The target is a periplasmic heavy metal sensor from Roseococcus, possibly a single domain of it.

Target sequence: MKIVTTTRVAALCVGLGLPLAAAAQEQRAASVQAPAGAANQARRTQHLTQEQMMQQVEAHLGSLRSQLGITPAQEPQWQEFAKVQRDNAVAMRQRFTQRGTQLAQMSAADNMLDYAQITELLAQERMRLATAFRGLYDVMSAEQKQRADVIFRTPQQQQRQRGAARPG

Starting binder sequence: DEEEEIIEELEEELEEVEKSDDDDEKKSKKAEKLYIKLILKIYEFYMNGSSLESLLRLQSLANKAQDIEKKAN

Predicted structure:
Amino acid sequence: MKIVTTTRVAALCVGLGLPLAAAAQEQRAASVQAPAGAANQARRTQHLTQEQMMQQVEAHLGSLRSQLGITPAQEPQWQEFAKVQRDNAVAMRQRFTQRGTQLAQMSAADNMLDYAQITELLAQERMRLATAFRGLYDVMSAEQKQRADVIFRTPQQQQRQRGAARPG
Amino acid sequence: DEEEEIIEELEEELEEVEKSDDDDEKKSKKAEKLYIKLILKIYEFYMNGSSLESLLRLQSLANKAQDIEKKAN
Repeated sequence: MKIVTTTRVAALCVGLGLPLAAAAQEQRAASVQAPAGAANQARRTQHLTQEQMMQQVEAHLGSLRSQLGITPAQEPQWQEFAKVQRDNAVAMRQRFTQRGTQLAQMSAADNMLDYAQITELLAQERMRLATAFRGLYDVMSAEQKQRADVIFRTPQQQQRQRGAARPG
Repeated sequence: DEEEEIIEELEEELEEVEKSDDDDEKKSKKAEKLYIKLILKIYEFYMNGSSLESLLRLQSLANKAQDIEKKAN
């Protein structure tokens, strides 16, 4: 009964809390071959996206470095933290790109596993970043620690407004 | 919350590109710009500790923008 199979797939996506975007998204981008001019433009888009992503990562790191007041004596610990952040961002980009190329071909079982694997990767990345940050935090002054504590207290809700809005 | 507003604005922007009566070249350029914007927003959210759900919603929009870009070329 094909209706029963469809119902189970839909219930699985809804019942397991999978994101609407992940469950409903059908992607076939990788199967289309473009003419030479279009291929050159697509390659340019990939290069620009990679370059702009790294620029944004560096801008984020630069802003954080400035807000924390990192000193020359703290540079080794800062570099370790920054390296982890850069490596994590690259790994997430690679993993999301991989998912995007495979999503249209995934069974519900494949998709459930893929979501779980990305969840695990995200957790591992955040753990590694927290470990590197501990090393940096431990060499900070009391004033720097106080600033860091405010910055990270509620990152999704508070940091978005503070990081984006800098009153004159 | 503010993340949801940002995602909704980007969804509207994508819909406008899809529905535009621009020729294929203009549509492809608009889709390319939006794709880059979406990818950058994903990493902004990621670095700020956003949930996987938010990240994947943005990724879904980016995939759609990429599809529009490729079909227009």

Every structure and binding effect we discuss is a computational prediction, not a laboratory measurement.

## Mutant 1: E53D

We begin in the binder's third helix with E53D, which is predicted to be tolerated. The glutamate only grazes target Y115, while the shorter aspartate rests against it and forms a hydrogen bond. That closer contact brings no clear benefit, so the starting design remains the parent, the sequence we build on.

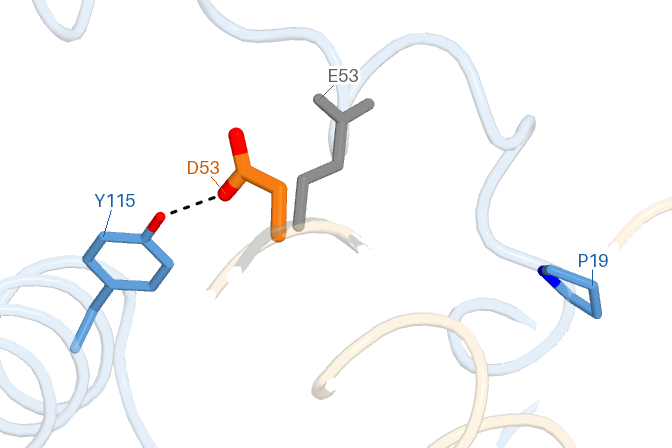
E53D near target P19 and Y115, with the old side chain gray, the new one orange and target residues blue. Only one of the repeated predictions is pictured each time, with dashes for its possible hydrogen bonds; the text follows the consensus of the predictions, so the two can differ.

## Mutant 2: S60Y

Farther along that helix, S60Y scores level with the parent. The serine has no lasting contact, whereas the larger tyrosine reaches target L16, and binder Y46 gains a hydrogen bond to the backbone of target N88. Extra contact again makes little difference, and we keep the serine.

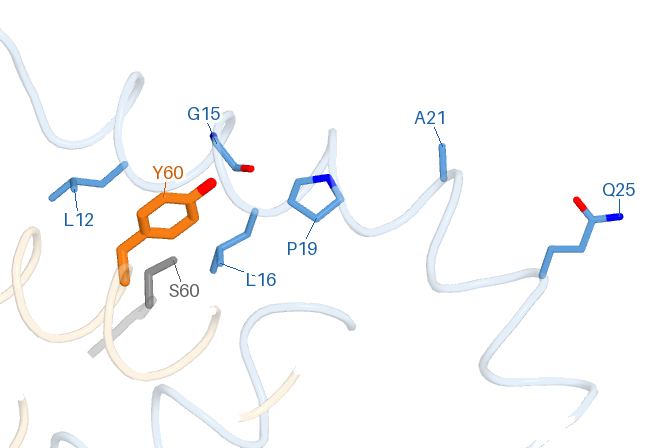
S60Y with target L12, G15, L16 and P19.

## Mutant 3: L40N+S60D

L40N+S60D is predicted to be advantageous and becomes the parent. In the second helix, L40 lies against target Q52, M53 and Q56. Asparagine gives up the M53 contact but hydrogen-bonds to Q52, a natural pairing of amides, and keeps the backbone bond to Q56.

Neither serine nor aspartate at 60 engages the target steadily. As the binder resettles, its Y46 bonds to the backbone of target N88, and its Q59 to target R99 and the backbone of F96. These polar links may help, but we cannot divide the credit between the substitutions.

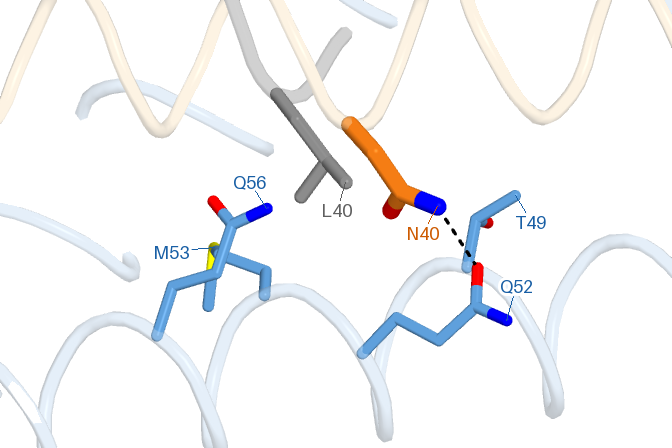
L40N among target T49, Q52, M53 and Q56.

## Mutant 4: E44L

E44L, also in the second helix, scores far below the parent. E44 makes a backbone hydrogen bond with target Q56, which the leucine only brushes. The bonds from binder Y46 to target N88 and from binder Q59 to target R99 also disappear. Leucine has the same backbone groups as glutamate, so the likely problem is a change in how the helix sits. We keep E44.

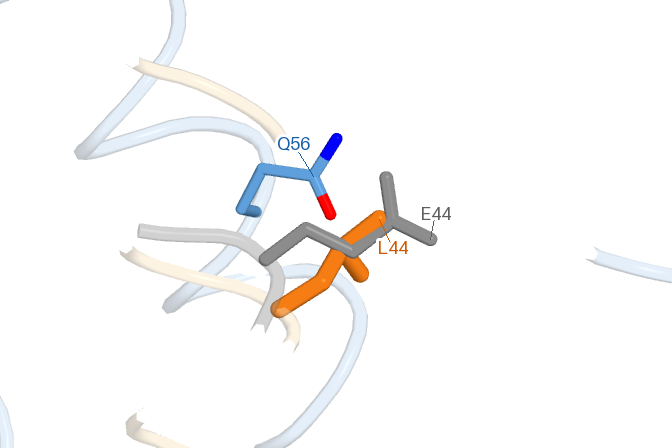
E44L beside target Q56.

## Mutant 5: Y46N+Q59E

For Y46N+Q59E, the prediction is severely damaging. Binder Y46 lays its ring against target A89, M92 and L122 while hydrogen-bonding to E125 and the N88 backbone. The small asparagine retains only M92 and adds a bond to R126.

At binder position 59, glutamate forms a salt bridge with target R99 but loses F96, and binder L56 lets go of both. New polar contacts apparently cannot replace so much packing, though either substitution could be responsible. The parent stands.

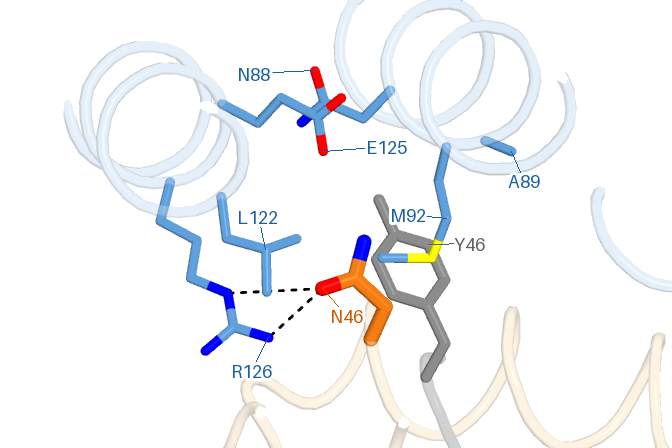
Y46N with target N88, A89, M92, L122, E125 and R126.

## Mutant 6: N40L+Q59Y

N40L+Q59Y scores below the parent. Restoring leucine at 40 removes the hydrogen bond to target Q52. Tyrosine at 59 still touches target F96 and bonds to the backbone at F96 and T97, but it abandons R99. Either lost polar link could contribute, and we carry neither substitution forward.

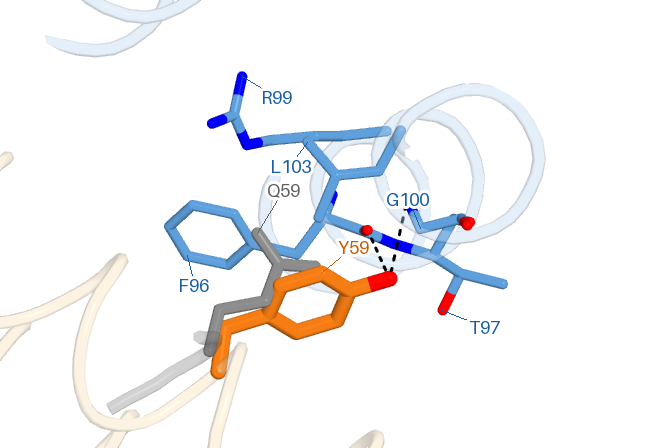
Q59Y near target F96, T97, R99, G100 and L103.

## Mutant 7: E32A+Y35F

Earlier in the second helix, E32A+Y35F is predicted to be tolerated. Alanine cannot make the glutamate's hydrogen bond to target T45, and the ring at 35, now without its hydroxyl, moves from target T45 to T49. Binder I36, Y43 and M47 pick up contacts, perhaps compensating. With no net gain, the parent stays.

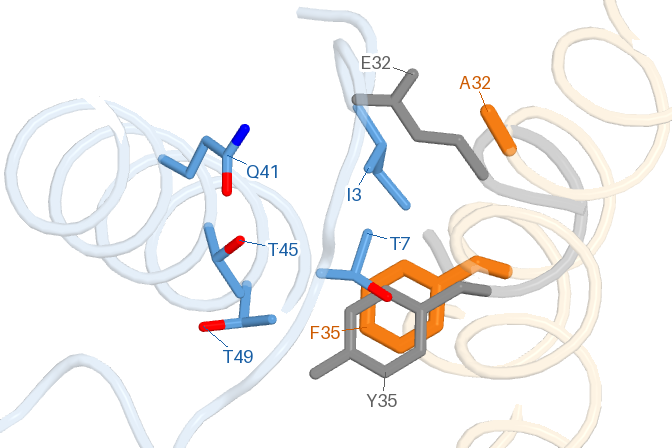
E32A and Y35F with target Q41, T45 and T49.

## Mutant 8: M47L

M47L, late in the second helix, scores above the parent and replaces it. The methionine sits against target V57, H60 and Q85. Leucine keeps all three and adds Q56, while binder G49 gains a backbone hydrogen bond to target R126.

Here a single substitution earns the credit. A reasonable inference is that the branched, less flexible leucine fits this pocket more snugly.

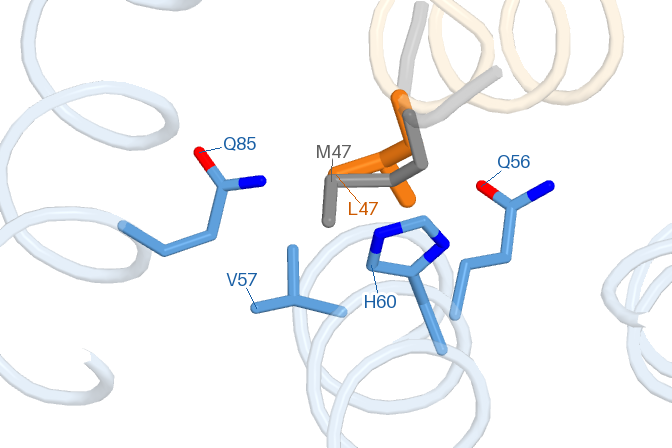
M47L among target Q56, V57, H60 and Q85.

## Mutant 9: D1E+I36L

D1E+I36L is predicted to be damaging, and we set it aside. The binder's first residue only skims the target's tail in either form. In the second helix, I36 rests on target T45 and T49, whereas leucine makes only glancing contacts there. Binder N40 also trades target Q52 for a new bond to Q56. Isoleucine's branching near the backbone may suit this surface, although the pair does not isolate that effect.

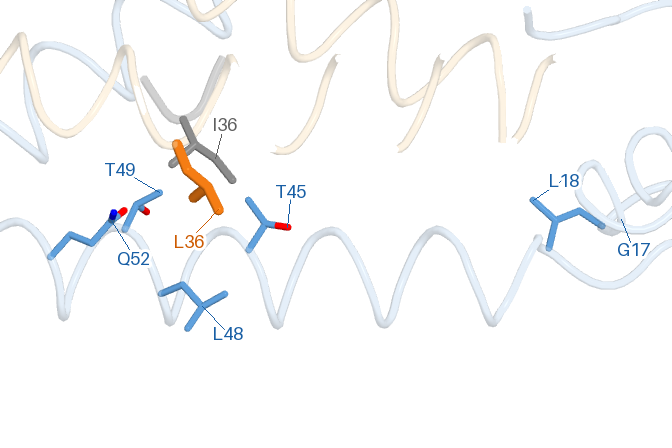
I36L with target T45, L48, T49 and Q52.

## Mutant 10: E25D+N40L

E25D+N40L scores far below the parent. Binder position 25 has no stable target contact with either acid. Leucine at 40 still touches target Q52, but the hydrogen bonds to Q52 and Q56 are gone. In the third helix, binder L56 loses target R99 and binder Q59 loses target F96. This wider loosening may explain the drop, and we retain the parent.

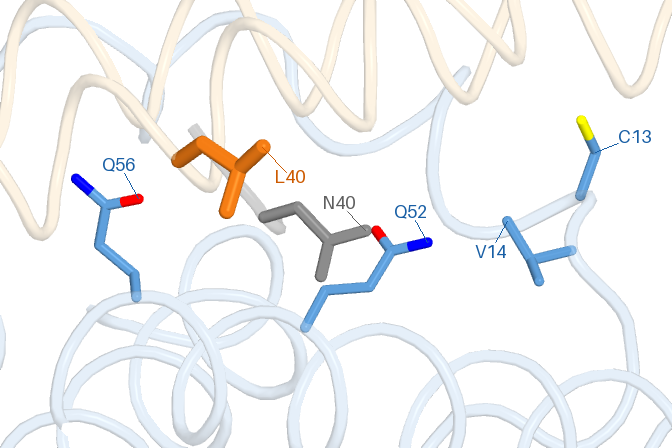
N40L with target C13, V14, Q52 and Q56.

## Mutant 11: I36E+L47Y

The prediction for I36E+L47Y is heavily damaging. Glutamate at 36 leaves target T45 and T49 for Q52. Tyrosine at 47 keeps target H60 and Q85 but loses Q56 and V57, and the binder adopts a different orientation. A charge at one hydrophobic contact and a bulky ring at another plausibly spoil the fit, so both are discarded.

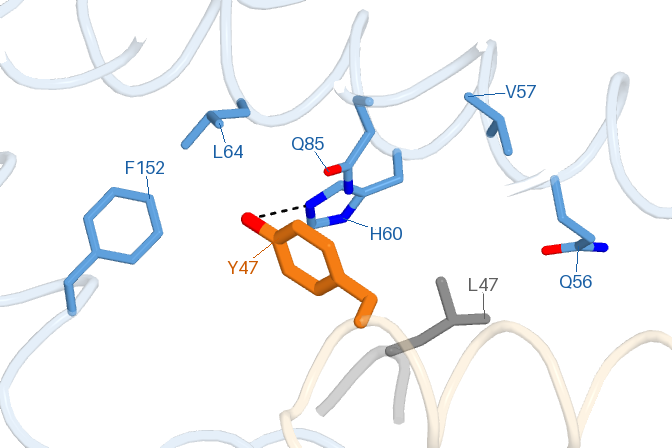
L47Y with target Q56, V57, H60 and Q85.

## Mutant 12: E2F+Q66E

E2F+Q66E, in the binder's first and third helices, scores far below the parent. Neither position holds a steady target contact before or after. Elsewhere, binder E32 loses target Q41, I36 loses target T49 and G49 loses target R126, while binder Y35 gains target T49. These indirect changes offer no clear mechanism. The parent is unchanged.

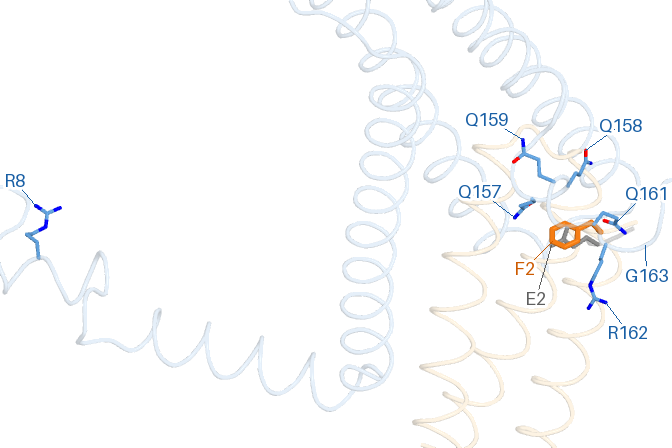
E2F near target R8, Q157, Q159 and R162.

## Mutant 13: K70E

Near the end of the third helix, K70E is predicted to be strongly damaging. Neither side chain engages the target, yet binder I36, G49 and Q59 lose contacts with target T49, R126 and R99, respectively. Reversing the charge might disturb the binder's own electrostatics, but local contacts do not explain the result. We keep the lysine.

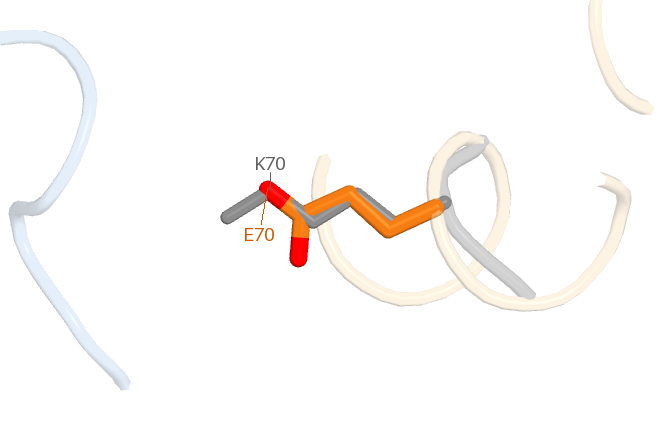
K70E, with the old binder overlaid on the new pose and no target residue close enough to draw.

## Mutant 14: K37W

K37W, in the second helix, scores below the parent and is dropped. The lysine has no regular partner, while tryptophan reaches A165 and P167 in the target's tail. Meanwhile, binder I36 loses target T49, and binder N40 loses its bond to target Q52. Touching a probably flexible tail seems a poor exchange for contacts with a helix.

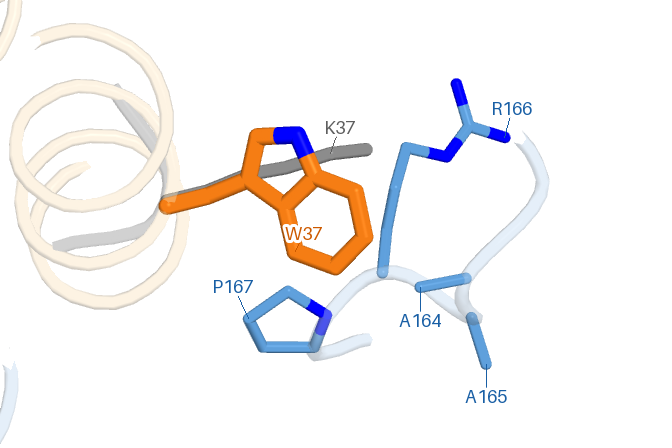
K37W near target A164, A165, R166 and P167, with the old binder overlaid on the new pose.

## Mutant 15: E3R+L52R

E3R+L52R is predicted to be damaging. Binder position 3 loses only a faint contact with target K2. In the third helix, L52 nestles among target F96, Y115, I118 and T119. Arginine hydrogen-bonds to Y115 and T119 and reaches L122, but gives up F96 and I118, and binder Q59 loses its hydrogen bonds. This largely hydrophobic patch probably prefers leucine to a charge. We stay with the parent.

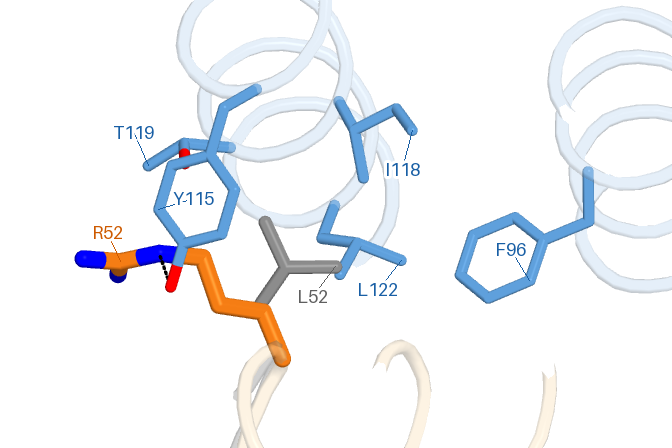
L52R among target F96, Y115, I118, T119 and L122.

## Mutant 16: N40L+Q66K

N40L+Q66K is predicted to be tolerated, so the parent stays. Leucine at 40 loses the hydrogen bond to target Q52, but lies against Q52 and Q56 and preserves the backbone bond to Q56. Position 66 remains without a stable partner.

We have now seen N40L in level, lower and much lower scoring mutants. The Q52 bond therefore looks dispensable in some settings, and the accompanying substitution may matter considerably.

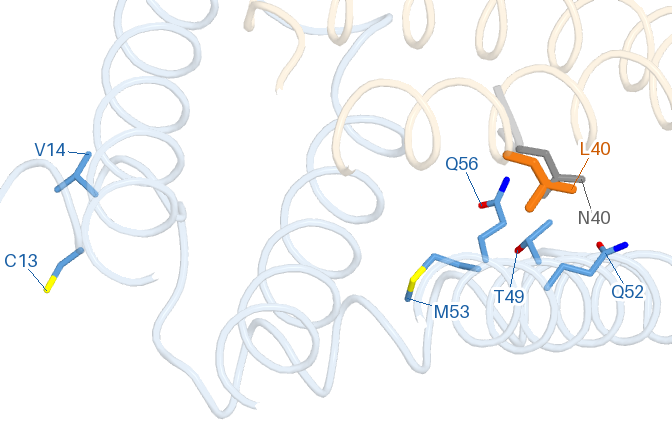
N40L with target T49, Q52, M53 and Q56.

## Mutant 17: S50K+A72G

S50K+A72G scores above the parent and is carried forward. In the loop between the second and third helices, S50 makes a backbone hydrogen bond to target R126, which lysine only grazes. Binder G49 loses its bond to R126 too, and position 72, near the binder's end, has no steady contact either way. The contacts do not explain this gain, and neither substitution is tested alone.

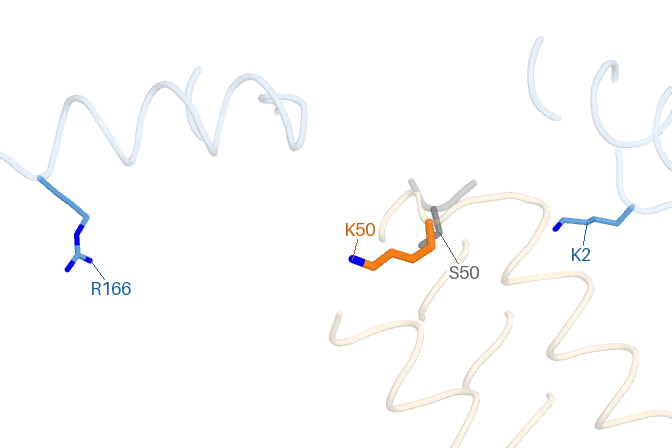
S50K with target K2 and R166.

## What this target wants

That last mutant is our best overall. It carries L40N+M47L+S50K+S60D+A72G, scores far above the start and has a confidently predicted interface.

Final binder sequence: DEEEEIIEELEEELEEVEKSDDDDEKKSKKAEKLYIKLINKIYEFYLNGKSLESLLRLQDLANKAQDIEKKGN

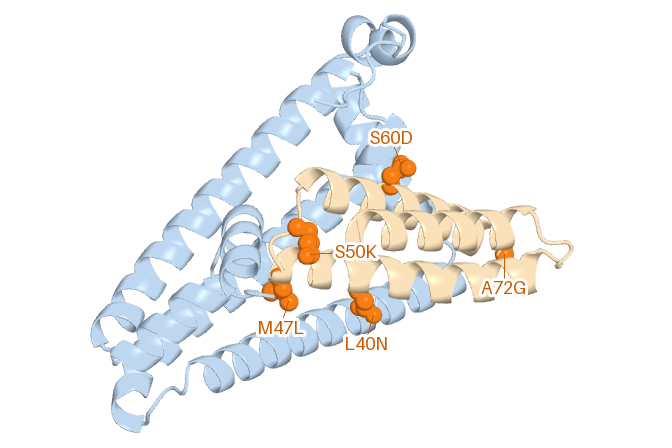
The final complex, with the target pale blue, the binder pale orange and side chains that differ from the start shown as orange spheres.

The predictions favor hydrophobic side chains on the binder's second and third helices. Binder I42, L55 and L56 gather around target F96, L52 meets target Y115, I118, T119 and L122, and Y43 covers target M53 and R93. Binder I36 and I39 rest on target T49. The clearest single gain is leucine at 47, against target Q56, V57, H60 and Q85.

They also favor residues that combine packing with hydrogen bonding: tyrosine at 46 for target N88, M92 and E125, and glutamine at 59 for target F96 and R99. Asparagine at 40 suits target Q52, though leucine can be tolerated, as can alanine at 32 together with phenylalanine at 35.

Among single substitutions, the predictions argue against E44L, K70E and K37W. More tentatively, because the evidence comes from pairs, they disfavor charges at 36 and 52, a small residue at 46 and a bulky ring at 47. An added contact is not enough for a predicted gain, and even positions away from the interface can matter.